A tryptophan, with the largest ring system of any amino acid, lay on one helix of the binding site, near a loop carrying a tyrosine and a leucine. The target was an ABC transporter substrate-binding protein from Betaproteobacteria, and the binder was a helical miniprotein of 77 residues.

Target sequence: HNIGQLIGKSAQADKLASKWQADMKQQPSSGKRYLFSYDGRIVSGKNTAADEIIRRAGGINAAAAIDGLKPMTREAWIAAKPDIIIIADHNTAMIGNVKTFAARPEIAGSPAAKNGKIYLWKANDIFRYGLDTPQVIQRLHGLAK

Starting binder: SKENYTEKDVKKILEKEYKKFIKKLQKAKNKEDIKKEFEKAMKRLEELSEKISTNVATERIFAYSQIRIELLYEAVI

In silico complex, binder last:
């Protein structure tokens, strides 16, 4: 490639990357409590990418008392009172299925279980920043409705 | 962490890596060379991320740079 073509392609890439950054825009606050879990036991607490993604979606991280990616006790799950639970979809052996997970004593009383807002999503969408993160933020915001 | 970098320092380091990638692409002769340079740039960013103290803000800055490189690669192959 000649330098003129590379300058043009780089400008195109920069425009798209700038759009990506702009599309990470903070959504209106919904007051809904989101809980992201790797396997139904380990959760994403404060100081994680998931924590920022939840906040940008207008939500509250139900696991914010935890620092980093760590397990929560059954009592902590109850206290979290999540409105929306997202679990990584590649590790369902630990929970069985959404119906079985929703029936756990520490989950069944949560707003998420009562309102059927327990979802299996791709881990890369919920634990890491990526090209699709702005769309993930919008999708999460939409779940608050 | 043992290494303390500001966000400004991280952005400066990653801008240099992006410019290096552009220079390598300018010299690349074929698609195989372009792919090799892309893989090297991505590996270099992974190595830098592991060495630099990371919080949520620096993780996002690294993600932005990885995305820039990916988008440039897709535009040139």

All structures and changes in binding were computed predictions, with nothing measured at the bench.

The binder's third helix supplied most of the starting interface. Its Tyr64 and Ile67 lay against that tryptophan, target Trp20, while its Leu71 rested among target Ala13, Leu16, Ala17 and Leu131. Binder Arg60 and Arg68 formed salt bridges with target Glu52 and Asp14, respectively, and the first helix reached target Ile3, Leu6 and Ser10. Each variant was built on the best design so far, called the baseline, and compared with it.

The first variant combined Q26M in the first helix with Y64V in the third, and predicted affinity was about the same. Methionine kept the glutamine's contacts with target Ile3 and Leu6. The short valine still reached target Gln21 but gave up Ala17 and Trp20, while binder Gln66 gained a hydrogen bond to the backbone of target Tyr129. Gains and losses may have cancelled. The starting design remained the baseline.

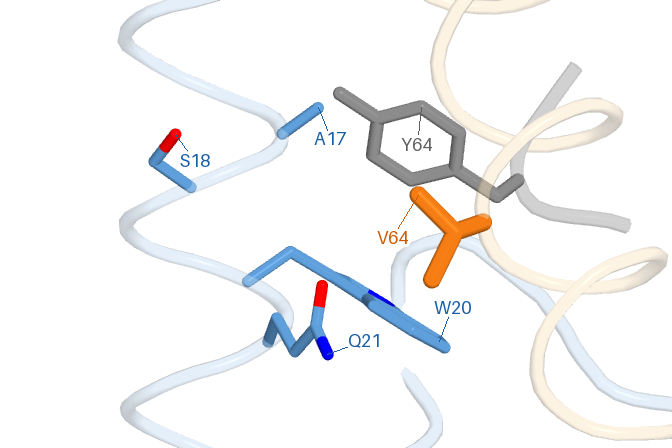
Y64V beside target Ala17, Trp20 and Gln21, with the old side chain in gray, the new one in orange and target residues in blue. Only one of the repeated predictions is pictured each time, with dashes for its possible hydrogen bonds; the text follows the consensus of the predictions, so the two can differ.

E59R and V76L, both in the third helix, were together predicted to be harmless but brought no gain. Glu59 had only grazed the target, whereas arginine hydrogen-bonded to the backbone of target Asn47. Leucine added contact with target Leu6, but backbone hydrogen bonds to target His1 and Lys9 disappeared. This looked like an even trade, and neither change was kept.

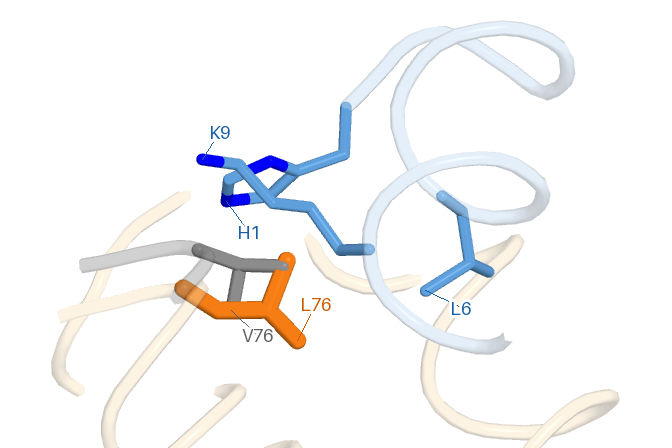
V76L with target His1, Leu6 and Lys9.

With I67L and V76Q, the binder was less likely to bind, by the model. Leucine kept the isoleucine's contacts with target Trp20 and Leu131 and exchanged Gly130 for Ala17. Gln76 hardly reached the target, where valine had rested against His1 and Lys9. Loosening this end of the third helix could explain the loss, although the two changes were not separated.

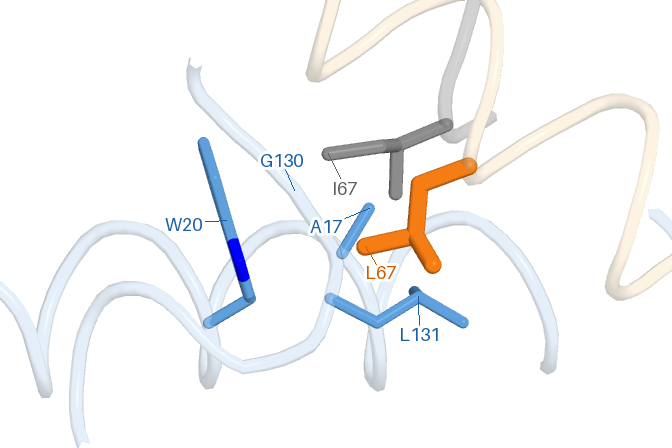
I67L among target Ala17, Trp20, Gly130 and Leu131.

Y18F, in the first helix, left predicted affinity essentially unchanged. Phenylalanine lacks the hydroxyl of tyrosine, so the hydrogen bond to target Ser10 vanished and the ring only brushed Ser10 and Asp14. That bond was apparently worth little, as is common when water can satisfy the same groups. The baseline kept its tyrosine.

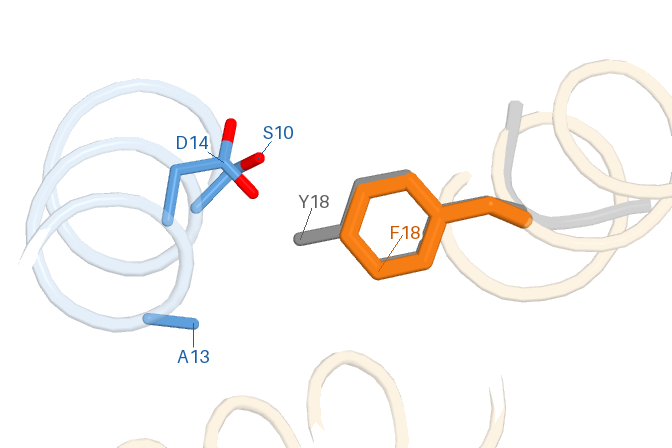
Y18F near target Ser10, Ala13 and Asp14.

Pairing L25M in the first helix with L72Q in the third was expected to hurt. Methionine lost most of Leu25's contact with target Leu6. Where Leu72 had lain against target Lys9 and Ser10, glutamine hydrogen-bonded to Ser10 and Asp14, but binder Arg68 lost its salt bridge to Asp14. The new polar contacts perhaps failed to repay the packing and charge pairing they replaced. Both changes were dropped.

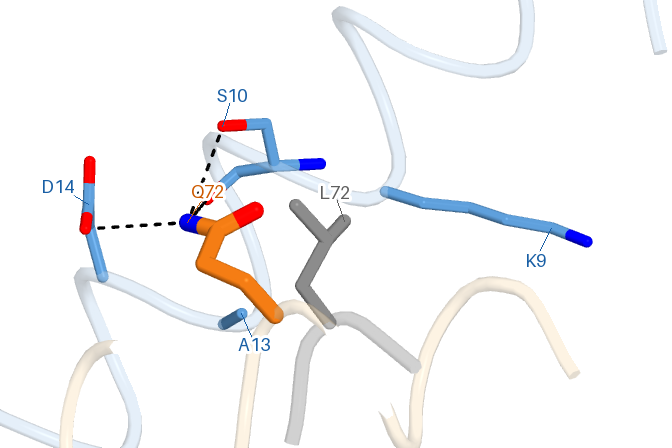
L72Q with target Lys9, Ser10, Ala13 and Asp14.

I67N and L71F, one turn apart on the third helix, gave a predicted gain and became part of the baseline. Phenylalanine touched the same target residues as leucine had: Ala13, Leu16, Ala17 and Leu131. Asparagine stayed against target Trp20 and Leu131 but lost Gly130. Elsewhere, binder Val56 gained contact with target Tyr129, and binder Ala63 with target Trp20. The larger ring plausibly filled the nonpolar patch better, since alanines leave room above a helix, but neither change could be credited alone.

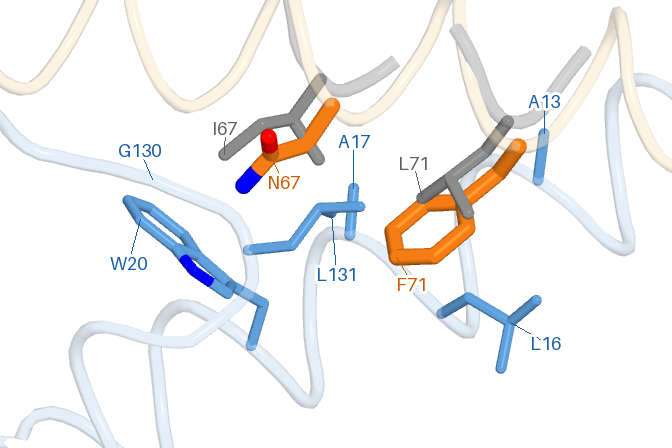
L71F and I67N against target Ala13, Leu16, Ala17, Trp20 and Leu131.

L25Q with F71M produced a large predicted loss. Leu25 had touched target Leu6, and Phe71 had covered the patch around target Leu16. The model could not place this variant reliably, so there were no new contacts to interpret. A polar group at one nonpolar contact and a flexible chain in place of a ring at another could both have contributed.

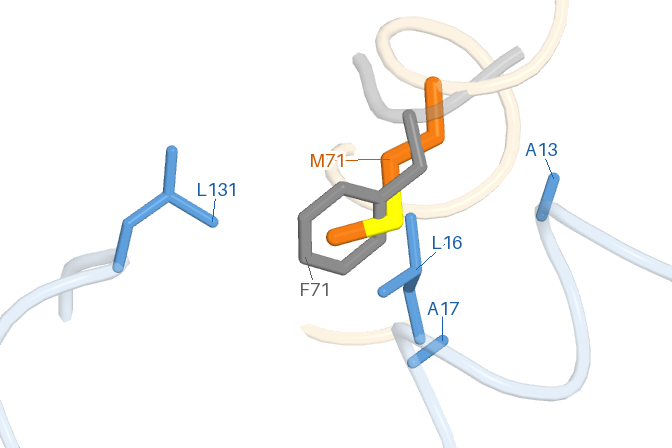
F71M shown with target Ala13, Leu16, Ala17 and Leu131.

The single change E59S lowered predicted affinity. In the baseline, Glu59 now lay against target Tyr129, and serine did so too, although neighbouring binder Val56 lost its contact with that ring. Serine offers less surface than glutamate, but these small differences in contact did not clearly explain the result. Glutamate stayed.

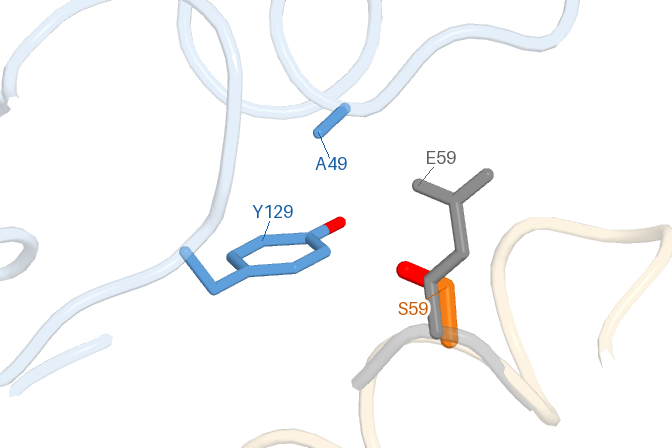
E59S beside target Ala49 and Tyr129.

After E70Y, also in the third helix, predicted affinity was much higher. Both glutamate and tyrosine touched target Leu131, and binder Arg60 gained a contact with target Met24. An aromatic ring probably suited the leucine better than a carboxylate, which is costly to withdraw from water. The partner at this position was the same, while the chemistry presented to it was very different. Tyr70 joined Asn67 and Phe71 in the baseline.

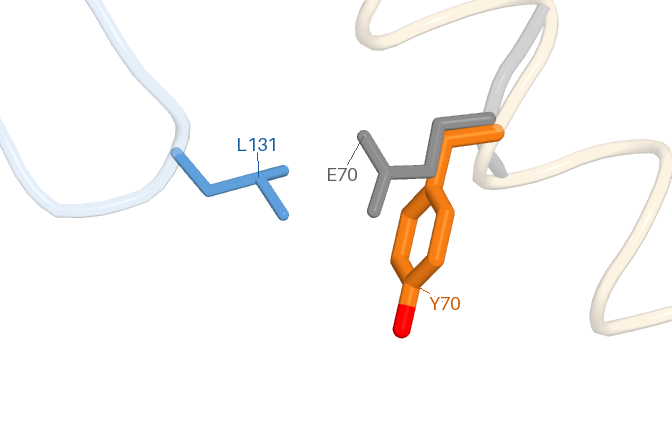
E70Y next to target Leu131.

A variant carrying V56D and Y70H was far less likely to bind, by the model. Val56, early in the third helix, had nestled against target Asn47, Thr48, Glu52 and Tyr129. Aspartate formed a salt bridge with target Arg55 but lost that packing and sat close to the negative Asp51 and Glu52. Histidine still touched target Leu131, with a smaller, more polar ring. Charge repulsion and poorer nonpolar contact were both plausible causes, and the variant was discarded.

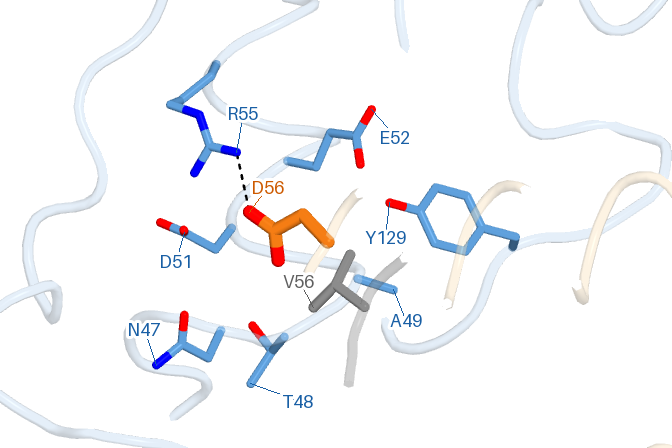
V56D among target Asn47, Thr48, Asp51, Glu52, Arg55 and Tyr129.

I13L and V56P were predicted to be harmless together, leaving the baseline as it was. Binder position 13, in the first helix, had no consistent target contact with either side chain. Proline kept the valine's contacts with target Asn47, Thr48 and Glu52, though not Tyr129, so that last contact seemed dispensable. Proline is compact and uncharged, and helices often accept it near their beginning.

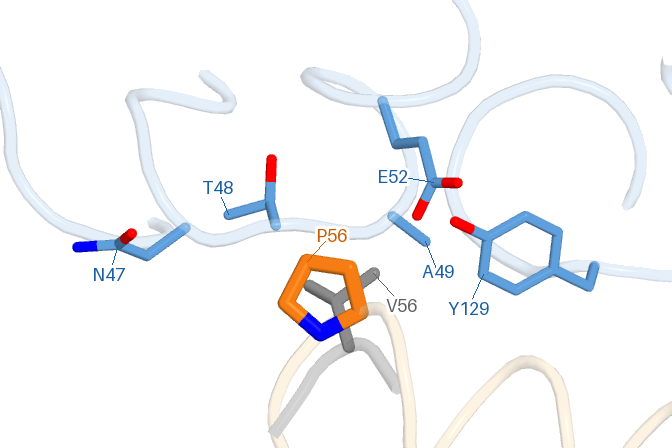
V56P with target Asn47, Thr48, Glu52 and Tyr129.

On its own, F71E was expected to hurt greatly. Glutamate still touched target Ala13 and Leu16 but lost Ala17 and Leu131. The effect spread along the helix, as binder Val56, Arg60 and Tyr64 lost contact with target Tyr129, Met24 and Trp20, respectively. Because only one residue changed, this was good evidence that the model preferred a nonpolar ring to a negative charge on this patch.

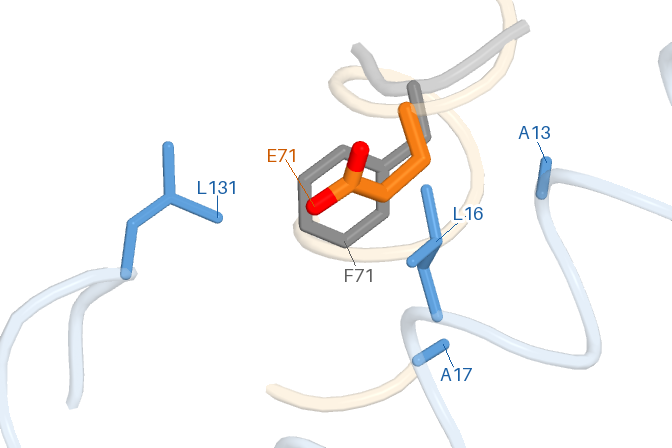
F71E facing target Ala13, Leu16, Ala17 and Leu131.

Combining R60F with N67L made little difference to predicted affinity. Phenylalanine gave up the arginine's salt bridge to target Glu52, but also removed a positive charge near target Arg56. It kept contact with target Met24 and Tyr129 and added Trp20 and Gln21, so packing may have substituted for charge pairing. Leucine touched target Trp20 and Leu131 just as asparagine had, suggesting that the amide was not essential. Neither change was carried forward.

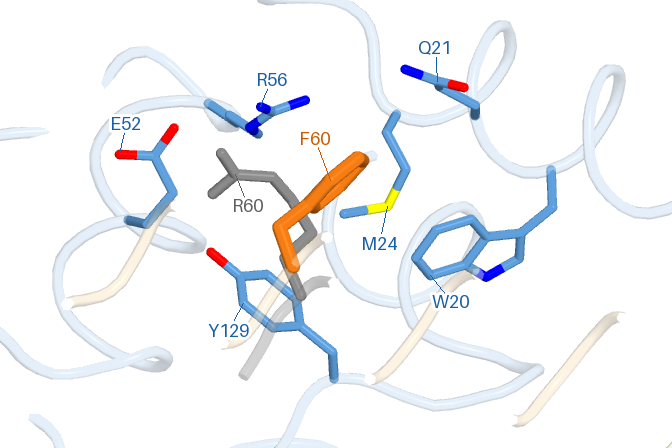
R60F amid target Trp20, Gln21, Met24, Glu52, Arg56 and Tyr129.

E46K in the second helix and F71P in the third were predicted to be very harmful as a pair. Glu46 had formed a salt bridge with target Arg128, and Phe71 had occupied the nonpolar patch. No dependable bound arrangement emerged for the variant. On general grounds, lysine could repel the arginine, while proline this far into a helix would disturb the backbone as well as remove the aromatic ring.

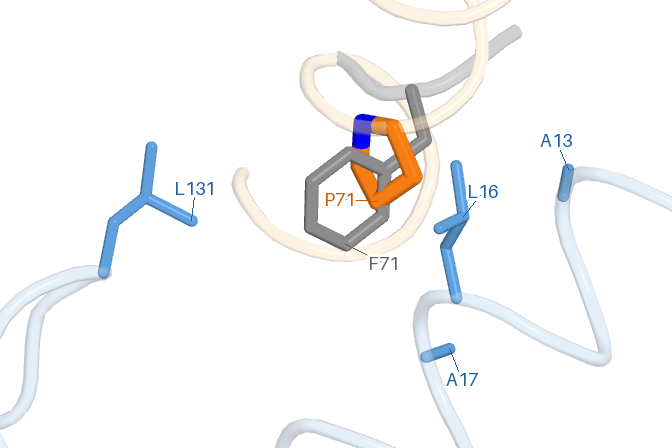
F71P shown with target Ala13, Leu16, Ala17 and Leu131.

With Q26N and Y64R, the binder was about as likely to bind as the baseline, by the model. The shorter asparagine kept target Leu6 but lost Ile3. Arginine preserved the tyrosine's contacts with target Ala17 and Trp20 and hydrogen-bonded to Ser18 and Gln21. Its long hydrocarbon stem and polar tip apparently stood in for the ring on this mixed surface. The baseline did not move.

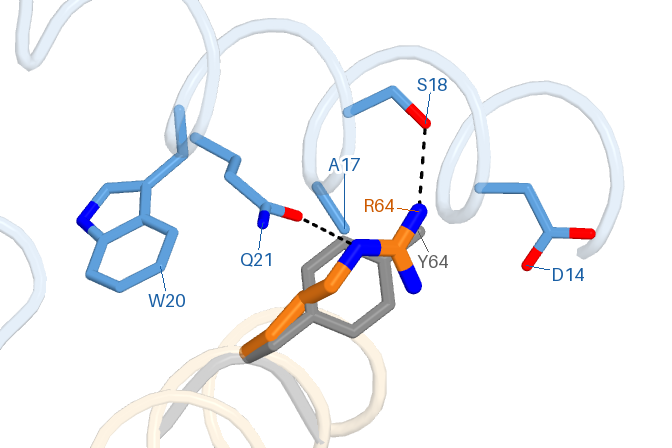
Y64R alongside target Ala17, Ser18, Trp20 and Gln21.

Y64F was predicted to be neutral and was not adopted. Phenylalanine lay against target Ala17, Trp20 and Gln21, the same partners as tyrosine. This variant isolated the hydroxyl group, which appeared to contribute little.

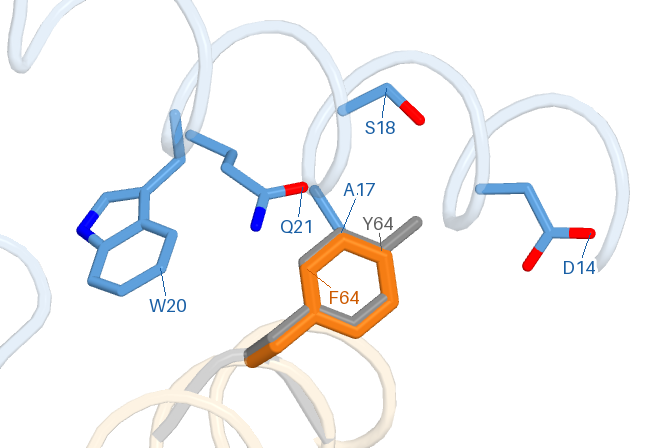
Y64F beside target Ala17, Trp20 and Gln21.

For E59Y, the result was a predicted loss. Tyrosine touched target Tyr129 as glutamate had, while binder Arg60 lost contact with target Met24. The ring may have shifted its neighbour, though the contacts gave no firm explanation. The same substitution had been expected to help greatly at binder position 70, a reminder that the value of a change depends on its surroundings.

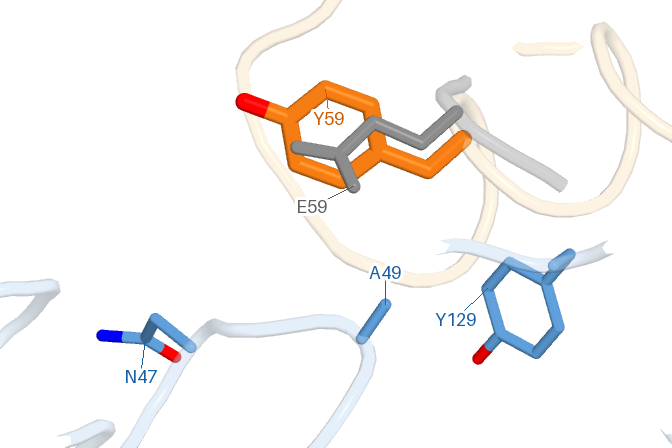
E59Y near target Asn47, Ala49 and Tyr129.

Q26V together with L72F left predicted affinity about level, and neither was kept. Valine retained target Leu6 but lost Ile3. Leu72 had touched only target Lys9 in this baseline, and phenylalanine extended to Leu6 and Ser10. Meanwhile, target Leu6 gained binder Val76 as a partner and lost binder Leu25, so packing seemed to be redistributed without net benefit.

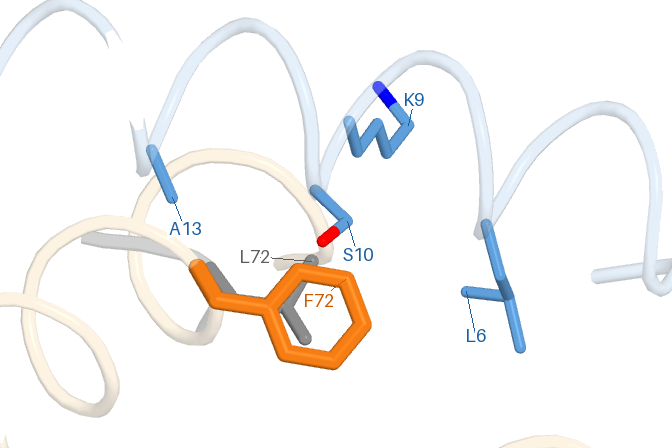
L72F with target Leu6, Lys9, Ser10 and Ala13.

The best design overall carried I67N, E70Y and L71F. Its predicted affinity was much higher than that of the starting binder, and its interface was modelled with confidence.

Final binder: SKENYTEKDVKKILEKEYKKFIKKLQKAKNKEDIKKEFEKAMKRLEELSEKISTNVATERIFAYSQNRIYFLYEAVI

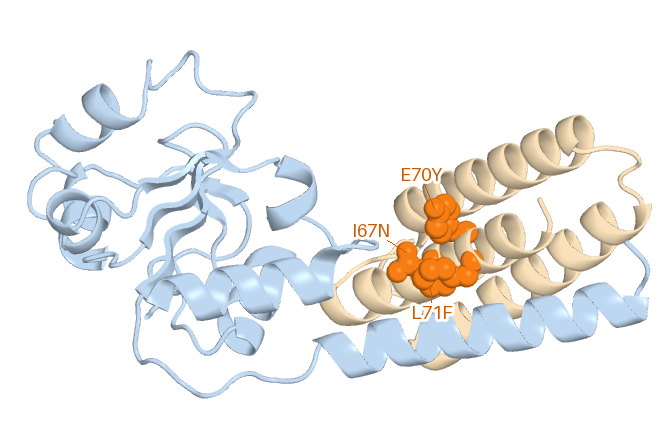
The whole final complex, with the target in pale blue, the binder in pale orange and the side chains changed by I67N, E70Y and L71F as orange spheres.

Taken together, the predictions favored a binder whose third helix covered the target's nonpolar surface from Ala13, Leu16 and Ala17 to Trp20 and Leu131. The clearest preferences were for aromatic side chains at two adjacent binder positions: tyrosine at 70, against target Leu131, and phenylalanine at 71, on the patch around target Leu16. The gain from Tyr70 was shown alone, whereas that from Phe71 came together with Asn67. At binder position 56, a compact, uncharged valine or proline suited the model. At 59, glutamate did better than serine or tyrosine, although arginine was tolerated in an earlier pair.

Binder positions 18, 26, 60, 64 and 67 accepted alternatives, often tested in pairs, and 72 and 76 accepted larger nonpolar residues. The predictions argued against glutamate at 71 and, less certainly because the changes were paired, against methionine or proline there, histidine at 70, glutamine at 72 or 76, and aspartate at 56 beside the target's acidic residues. Above all, they favored aromatic cover of the nonpolar patch from an intact helix, while variants that added hydrogen bonds around its edges brought no predicted gain.